Q: The target is a DUF4031 domain-containing protein from Vitreoscilla: MTVWVDDMRIVKNGQDRCHLLADSWEEMHAFALQQLQLPKQRFHAASRLPHYDITWAERDRAIALGAILIHRRELVKKAHVLLAQKPFLTDEN

The starting antibody Fv, numbered sequentially along each chain, is: VH: QVQLQQSGAELMNPGASVKISCKSTGYTFILDLAEWVKQRPGHGLEWMGEIYPDVGVTNHNEKFKGKAIFTADASSNTAYMELSSLTSEDSAVYYCARRDEDTPGGLPYWGQGTLVTVSA VL: DVLMTQTPLSLPVSLGDQASISCRSSQTLLTFFNILNIEWYLQKPGQSPKLLIYKVSNRASGVPDRVSGSGSGTDFTLKISRVEAEDLGVYYCFQIYLRSLTFGGGTKLEIK

Predicted structure:
């Protein structure tokens, strides 16, 4: 089970950003929310590439916690596999 | 200013194949996604499928697997759809729509449509 | 298969009327964090569709305040508070759920 981060450089709010996702929905959300402690609003649920937006500093922390850096082309392929899996629905305030 | 330009109208014989293009100008997409939509005369919009042009990953409406093939040339910012074994049911306007997956939702960019007419 | 059922098929109005268009999904479309990816498009005669609403209720750039979206569960509504000539055309709802993307059948907003 693996968490993936990409090598993108996307400037948002004056910070360099990239993407995070994982091999499963549960893995992705547990890592992002619990280990990185990202706010829920970083998740792009409407996206055809489901992911969290992370800063490059957050990416460094993710890699230190075991995430694997990959090229954005490979991240899109991981997202395609993830979308084939049905997520568990959660109630959210 | 983003503009999507589709290739021109096609008059086709049954059984032939046709390839429709959709070229993007005026915007550099970070996570480019192209959607293809069919509209038969007097009918509504029907989603056919999508492609990430930069990597070639596709997702089809099951109805159009075997009918439509999606390809792209990222260097020219052009997405393509090829329709095979044309029948009268394939006579329609075909739209491309595109968005950057790194932006808020919706399909803000649409091509002008390509009319395909399959003669009897 | 997610089905999107729009009603009414045709909605004749006078200019200045309030208009309401309904869209219903055949199943719940909730994603993680209870986000619903419901969009609305307007297609005027001879034109490509244009985005009006995304994520149920967010207006796209340039869409006037008289156009609004709402809904939850499987039931979604587009409202136009005072119909103007530029609002005439065919309205489509559109859902995105994982790898499934589906348009509603359309609602023609036209003059009585």
């Amino acid at each position: 089970m693996t968490v993936w981060v990409d090598d993108m450089r996307i400037v948002k709010n004056g910070q360099d950003r990239c993407h995070l996702l994982a091999d499963s929905w549960e893995e992705m959300h547990a890592f992002a929310l619990q280990q990185l402690q990202l706010p829920k609003q970083r998740f792009h649920a409407a996206s055809r590439l489901p992911h969290y937006d992370i800063t490059w500093a957050e990416r460094d922390r993710a890699i230190a916690l075991g995430a694997i850096l990959i090229h954005r082309r490979e991240l899109v392929k991981k997202a395609h596999v993830l979308l084939a899996q049905k997520p568990f629905l959660t109630d959210e305030n | 200013q983003v503009q999507l330009q589709q290739s021109g109208a096609e008059l086709m014989n049954p059984g032939a194949s046709v390839k429709i293009s959709c070229k993007s100008t005026g915007y550099t997409f970070i996570l480019d996604l192209a959607e293809w939509v069919k509209q038969r005369p007097g009918h509504g919009l029907e989603w056919m499928g999508e492609i990430y042009p930069d990597v070639g990953v596709t997702n089809h409406n099951e109805k159009f697997k075997g009918k439509a093939i999606f390809t792209a040339d990222a260097s020219s910012n052009t997405a393509y759809m090829e329709l095979s074994s044309l029948t009268s049911e394939d006579s329609a306007v075909y739209y491309c729509a595109r968005r950057d997956e790194d932006t808020p939702g919706g399909l803000p960019y649409w091509g002008q449509g390509t009319l395909v007419t399959v003669s009897a | 298969d997610v089905l999107m059922t729009q009603t009414p098929l045709s909605l004749p109005v006078s200019l200045g009327d309030q208009a309401s268009i309904s869209c219903r999904s055949s199943q719940t479309l909730l994603t993680f964090f209870n986000i619903l990816n419901i969009e609305w498009y307007l297609q005027k005669p001879g034109q490509s569709p244009k985005l009006l609403i995304y994520k149920v209720s967010n207006r796209a750039s340039g869409v006037p305040d008289r156009v609004s979206g709402s809904g939850s569960g499987t039931d979604f509504t587009l409202k136009i508070s005072r119909v103007e000539a530029e609002d005439l055309g065919v309205y489509y709802c559109f859902q995105i759920y994982l790898r499934s993307l589906t348009f509603g059948g359309g609602t023609k907003l036209e003059i009585k």

A: Nothing here is measured; the structures and outcomes are all computed predictions.

Q: The first round is heavy Asp54Glu/Thr58His with light Lys55Met. Asp54 forms a salt bridge with target Arg72 and a backbone hydrogen bond to Arg73, Thr58 grazes target His80, and Lys55 rests on target Ala46. Is this variant worse at binding?

A: No, it is predicted to be equivalent, so the starting design remains the current lead. Glu54 pairs with both arginines, and the other replacements keep the old contacts. The charge on light Lys55 seems dispensable.

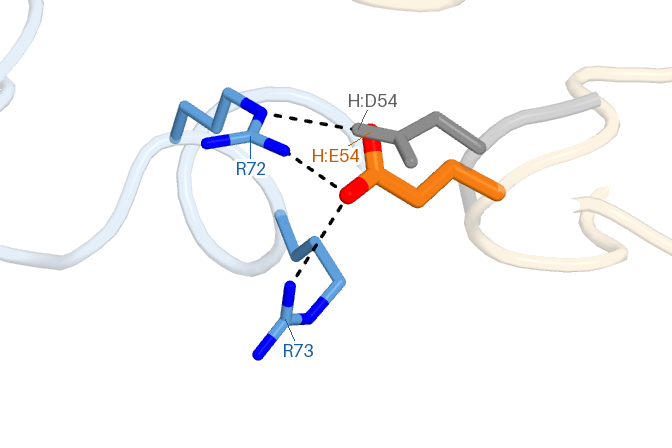
Heavy Asp54Glu beside target Arg72 and Arg73, with the old side chain gray, the new one orange and target residues blue. Throughout, dashed lines are the polar contacts of just the one model drawn; the text counts only contacts that most of the models share.

Q: Light Phe32 lies against target His29 and Thr90. After Phe32His, does the antibody attach better?

A: No, modelled binding is about as before, and the change is dropped. Histidine hydrogen-bonds to target His29 and the Phe88 backbone and reaches Trp25 and Pro87. Those bonds may only offset the cost of burying a more polar ring.

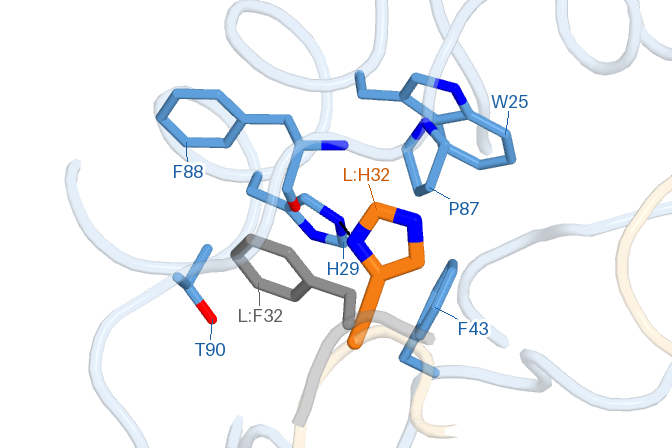
Light Phe32His with target Trp25, His29, Pro87, Phe88 and Thr90.

Q: Light Leu98 touches target Trp25 and Pro87, and its backbone hydrogen-bonds to Arg48. Would Leu98Met disrupt binding?

A: No, predicted binding looks undisturbed, and leucine stays. Methionine keeps those contacts, probably because it offers similar hydrophobic bulk.

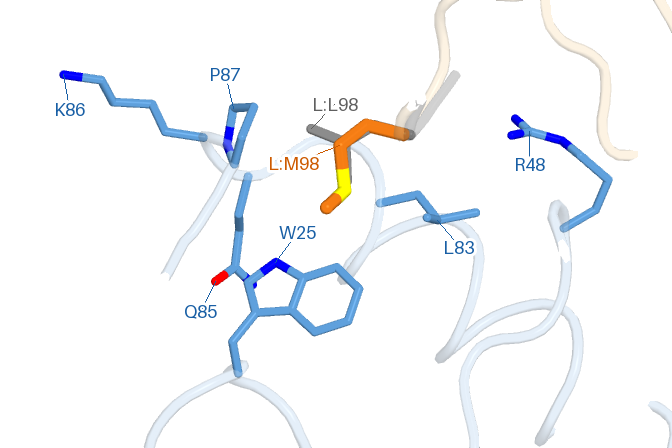
Light Leu98Met among target Trp25, Arg48 and Pro87.

Q: Light Leu101 just brushes target Arg48. Does Leu101Trp undermine what the current lead does well?

A: Yes, severely, according to the prediction. The variant cannot be placed reliably, so its contacts are unknown, but the large ring may crowd the space around Arg48.

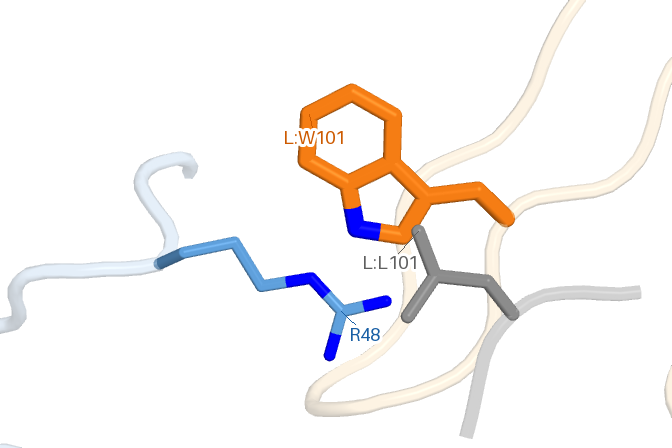
Light Leu101Trp beside target Arg48.

Q: Light Phe33 sits against target Leu33, Lys40 and Phe43. Is the Phe33Asn variant a worse binder?

A: No, it is computed to be equivalent, though it is not kept. Asparagine only skims target Lys40, Gln41 and Asp91. Neighbouring light Phe32 picks up target Phe43, which may compensate.

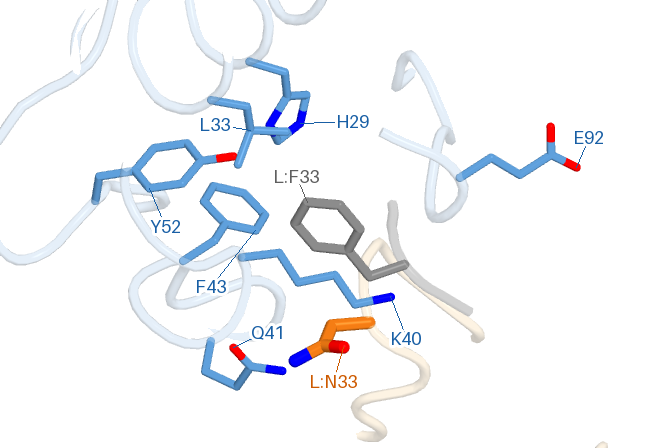
Light Phe33Asn with target Leu33, Lys40, Gln41 and Phe43.

Q: Next is heavy Arg99Phe/Asp102Trp with light Arg99Tyr. Heavy Arg99 grazes target Arg48, Asp102 hydrogen-bonds to target His19 near the like-charged Asp53, and light Arg99 touches target Leu83. Does the antibody attach better?

A: No, it is predicted to attach less well, with no dependable pose. Losing the His19 bond or adding aromatic bulk could be responsible, but the changes cannot be separated.

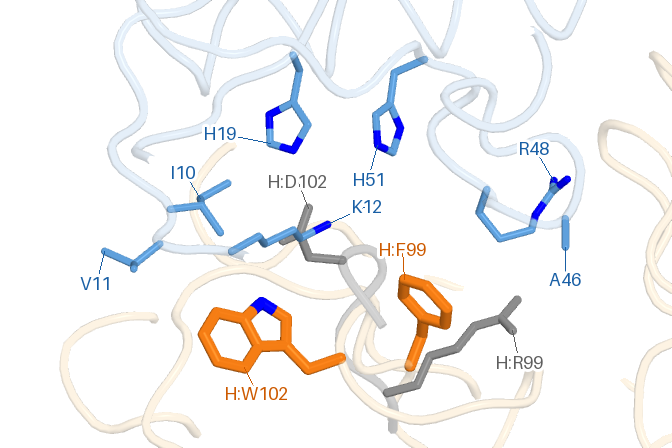
Heavy Arg99Phe/Asp102Trp overlaid on the earlier design's pose, near target His19, Arg48 and His51.

Q: Heavy Ile30 contacts target Met8 and Ile10, heavy Asn59 skims target Arg48, and light Leu98 meets target Trp25, Pro87 and Arg48. Would heavy Ile30Val/Asn59Gln with light Leu98Ile disrupt binding?

A: Yes, modelled binding is disrupted, and the new contacts are uncertain. Each swap is conservative, which suggests that length or branching matters at one or more of these positions.

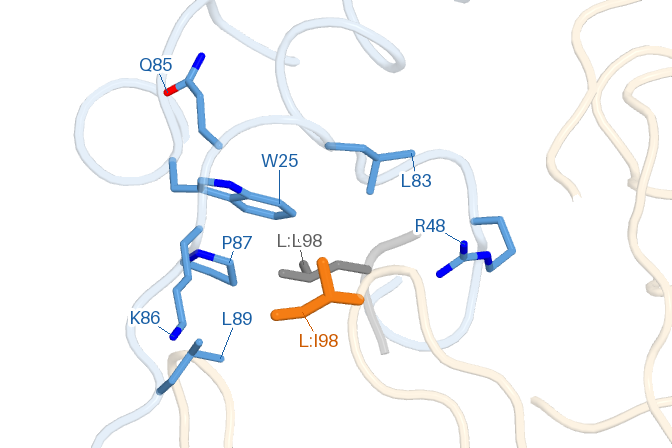
Light Leu98Ile among target Trp25, Arg48, Leu83 and Pro87.

Q: Heavy Tyr52 hydrogen-bonds to the target backbone at Arg48 and Leu49 and leans on Arg48 and Val76. Light Ile96 and Leu98 also meet Arg48. Does heavy Tyr52Val with light Ile96Asp/Leu98Gln undermine the current lead?

A: Yes, the predicted loss is large, and no clear pose emerges. Together the changes probably strip packing from around Arg48, which an added negative charge does not rescue.

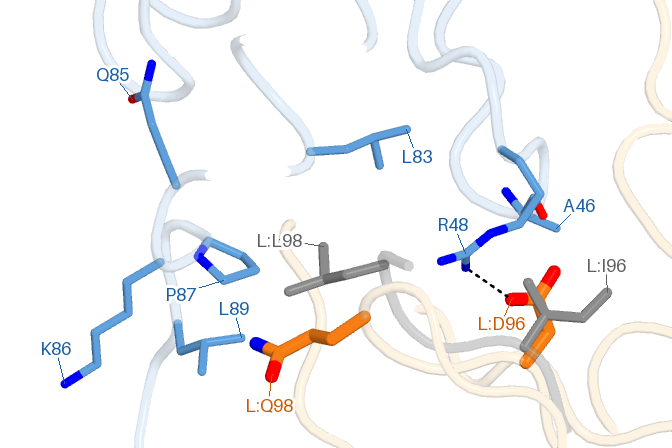
Light Ile96Asp/Leu98Gln with target Ala46, Arg48, Leu83 and Pro87.

Q: Light Lys55Trp replaces the lysine resting on target Ala46. Is that variant worse at binding?

A: Yes, it is expected to be worse, and its placement is unresolved. Since methionine is tolerated in the first round, this spot may suit a slender, flexible chain better than a broad ring.

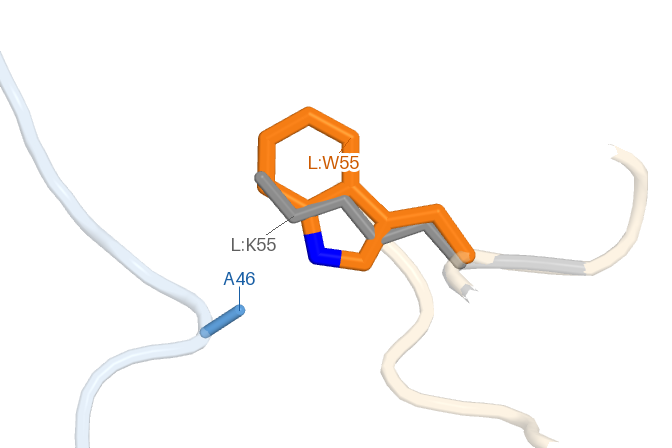
Light Lys55Trp overlaid on the earlier design's pose, beside target Ala46.

Q: Heavy Val55 touches target Arg73 and Val76, heavy Glu101 hydrogen-bonds to target Ser47 and the Arg48 backbone, and light Leu30 brushes target Leu89. After heavy Val55Trp/Glu101Gly with light Leu30His, does the antibody attach better?

A: Yes, it is predicted to attach better and becomes the current lead. Trp55 keeps valine's contacts and hydrogen-bonds to the target Arg72 backbone. Gly101 bonds backbone to backbone with target Arg48 and Leu49, while His30 stays peripheral. Heavy Leu31 gains target Leu75, and heavy Pro104 and light Ile35 gain target Ala46, although heavy Tyr52 loses its Arg48 hydrogen bond and heavy Asp54 its salt bridge. Glycine may let the third heavy loop settle closer, but no single change can take the credit.

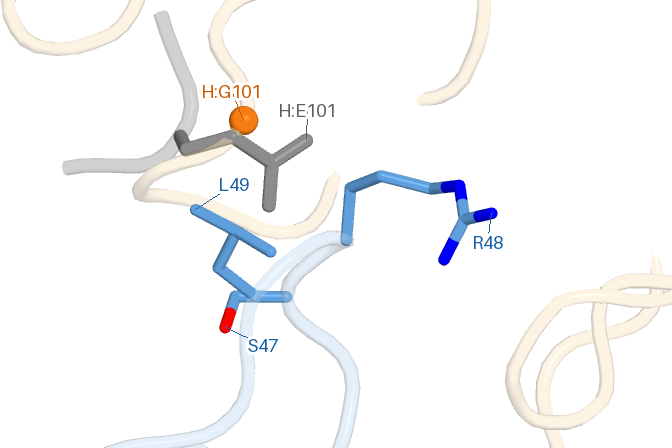
Heavy Glu101Gly with target Ser47, Arg48 and Leu49.

Q: In this lead, light Phe33 lies on target Lys40 and Phe43. Would Phe33Asn disrupt binding here?

A: Yes, computed binding is badly disrupted, leaving no trustworthy pose. The same change is neutral in the starting design, so this lead seems more dependent on the ring. The contacts do not show why.

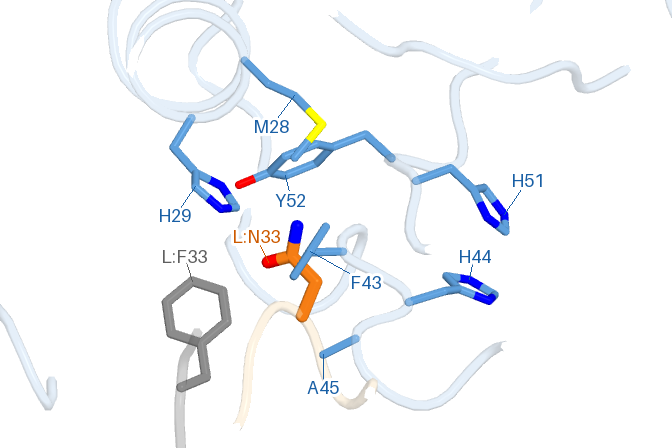
Light Phe33Asn overlaid on the earlier design's pose, near target His29, Phe43 and Ala45.

Q: Heavy Pro104 sits on target Ala46. Does Pro104Gln undermine the current lead?

A: Yes, predicted binding falls sharply, and the new contacts cannot be assigned. Proline's rigid ring probably shapes the loop while fitting closely against the small alanine.

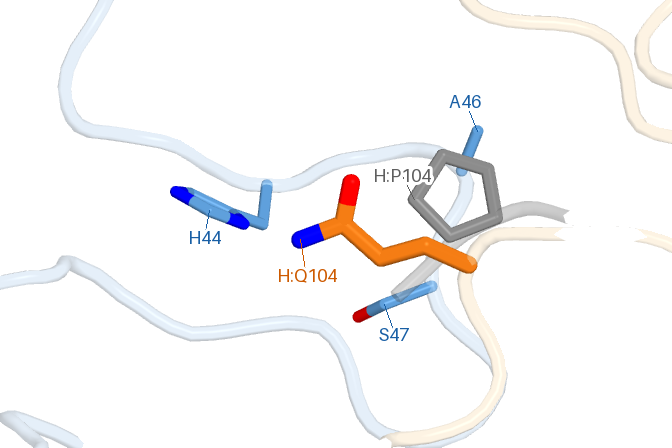
Heavy Pro104Gln overlaid on the earlier design's pose, near target His44, Ala46 and Ser47.

Q: Heavy Leu31 nestles against target Leu49 and Leu75. Is the Leu31Asn variant worse at binding?

A: Yes, it is modelled as far worse, without a settled pose. A polar amide is likely a poor partner for these leucines, whose side chains offer no hydrogen bonds.

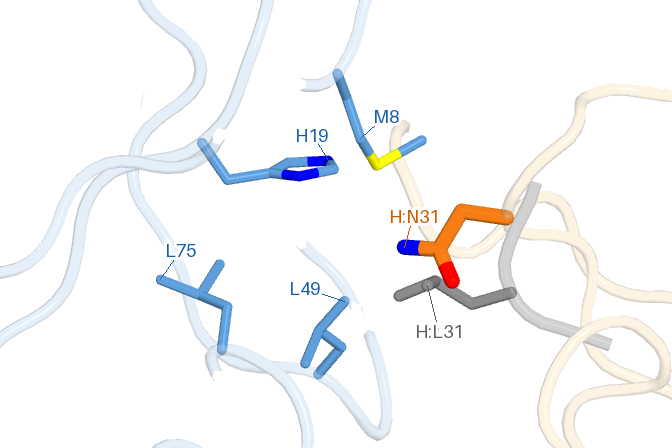
Heavy Leu31Asn among target Met8, His19, Leu49 and Leu75.

Q: Light Arg99 now touches target Leu83 and Ala84. After light Arg99Leu, does the antibody attach better?

A: Yes, far better in the prediction, making this the current lead. Leucine lies against target His80 and Leu83, light Leu98 also reaches Leu83, and heavy Arg99 meets target Arg48. A compact hydrophobic side chain probably suits this helix face better than a long, charged one.

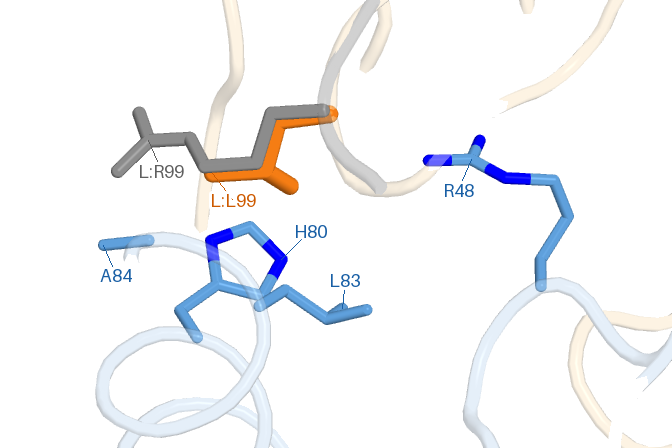
Light Arg99Leu with target Arg48, His80, Leu83 and Ala84.

Q: Light Phe32 rests on target His29 in this lead. Would Phe32His disrupt binding?

A: Yes, a large loss is predicted, although the starting design tolerates it. The loop may now rely on a more hydrophobic ring, but no reliable pose is available to support that.

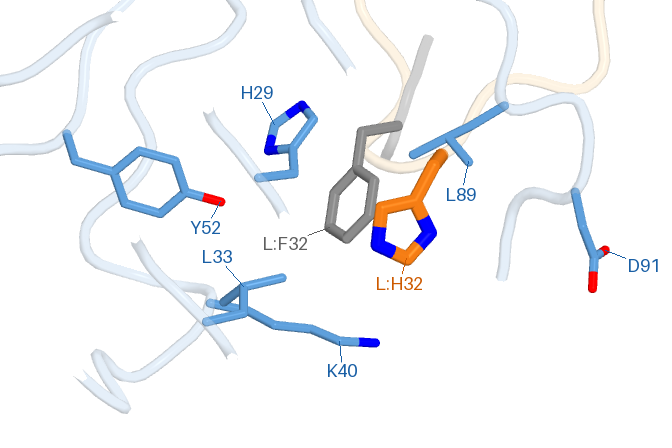
Light Phe32His near target His29, Leu33 and Lys40.

Q: Heavy Glu35 forms a salt bridge with target Arg48. Does Glu35Gly undermine the current lead?

A: Yes, computed binding is much weaker and the placement uncertain. Glycine removes a countercharge for the enclosed arginine and may also loosen the antibody's local structure.

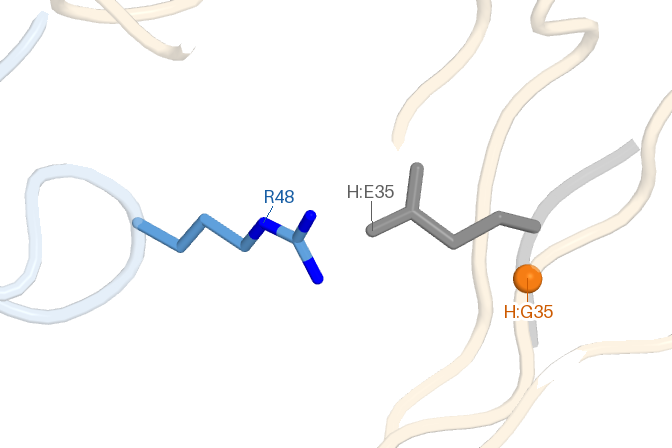
Heavy Glu35Gly beside target Arg48.

Q: Heavy Ile30 contacts target Ile10. Is the Ile30Gly variant worse at binding?

A: Yes, it is predicted to be far worse. Glycine loses Ile10 and scarcely reaches target Met8. Heavy Tyr52 gains packing with target Leu49, and light Phe32 with target Trp25 and Phe43, but these apparently cannot replace the isoleucine.

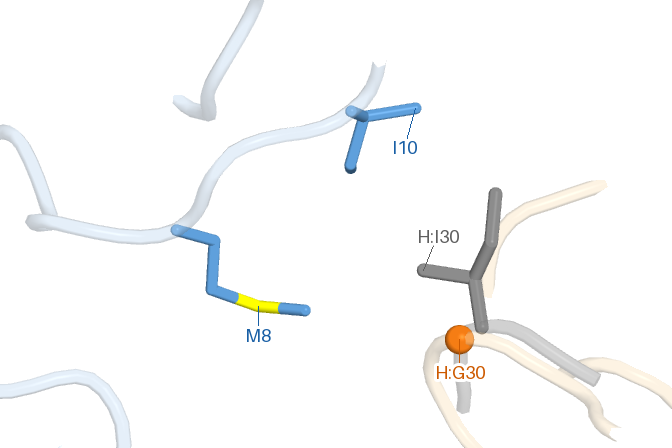
Heavy Ile30Gly with target Met8 and Ile10.

Q: Which design is best overall?

A: The one carrying heavy Val55Trp/Glu101Gly and light Leu30His/Arg99Leu, predicted to bind far better than the start: VH: QVQLQQSGAELMNPGASVKISCKSTGYTFILDLAEWVKQRPGHGLEWMGEIYPDWGVTNHNEKFKGKAIFTADASSNTAYMELSSLTSEDSAVYYCARRDGDTPGGLPYWGQGTLVTVSA VL: DVLMTQTPLSLPVSLGDQASISCRSSQTLHTFFNILNIEWYLQKPGQSPKLLIYKVSNRASGVPDRVSGSGSGTDFTLKISRVEAEDLGVYYCFQIYLLSLTFGGGTKLEIK

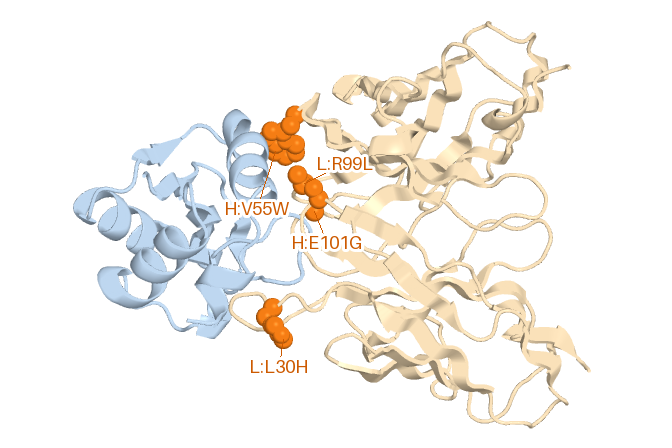
The final complex, with the target pale blue, the antibody pale orange and side chains that differ from the start as orange spheres.

Q: What does this target want from a binder?

A: The predictions favor enclosing target Arg48, with negative charge from heavy Glu35 and Glu50, aliphatic packing from heavy Leu33 and light Ile96 and Leu101, and backbone hydrogen bonds from heavy Gly101 and light Leu98.

Around that centre, they favor hydrophobic side chains: heavy Ile30 on target Ile10, heavy Leu31 on target Leu49 and Leu75, heavy Pro104 on target Ala46, and light Leu99 on target His80 and Leu83. Heavy Trp55 covers the same helix farther along, though it and Gly101 are supported only as part of a joint change.

They disfavor tryptophan at light 55 or 101, glycine at heavy 30 or 35, and polar amides at heavy 31 or 104. They also favor keeping light Phe32 and Phe33, where polar replacements that look harmless in the starting design become costly in the improved ones.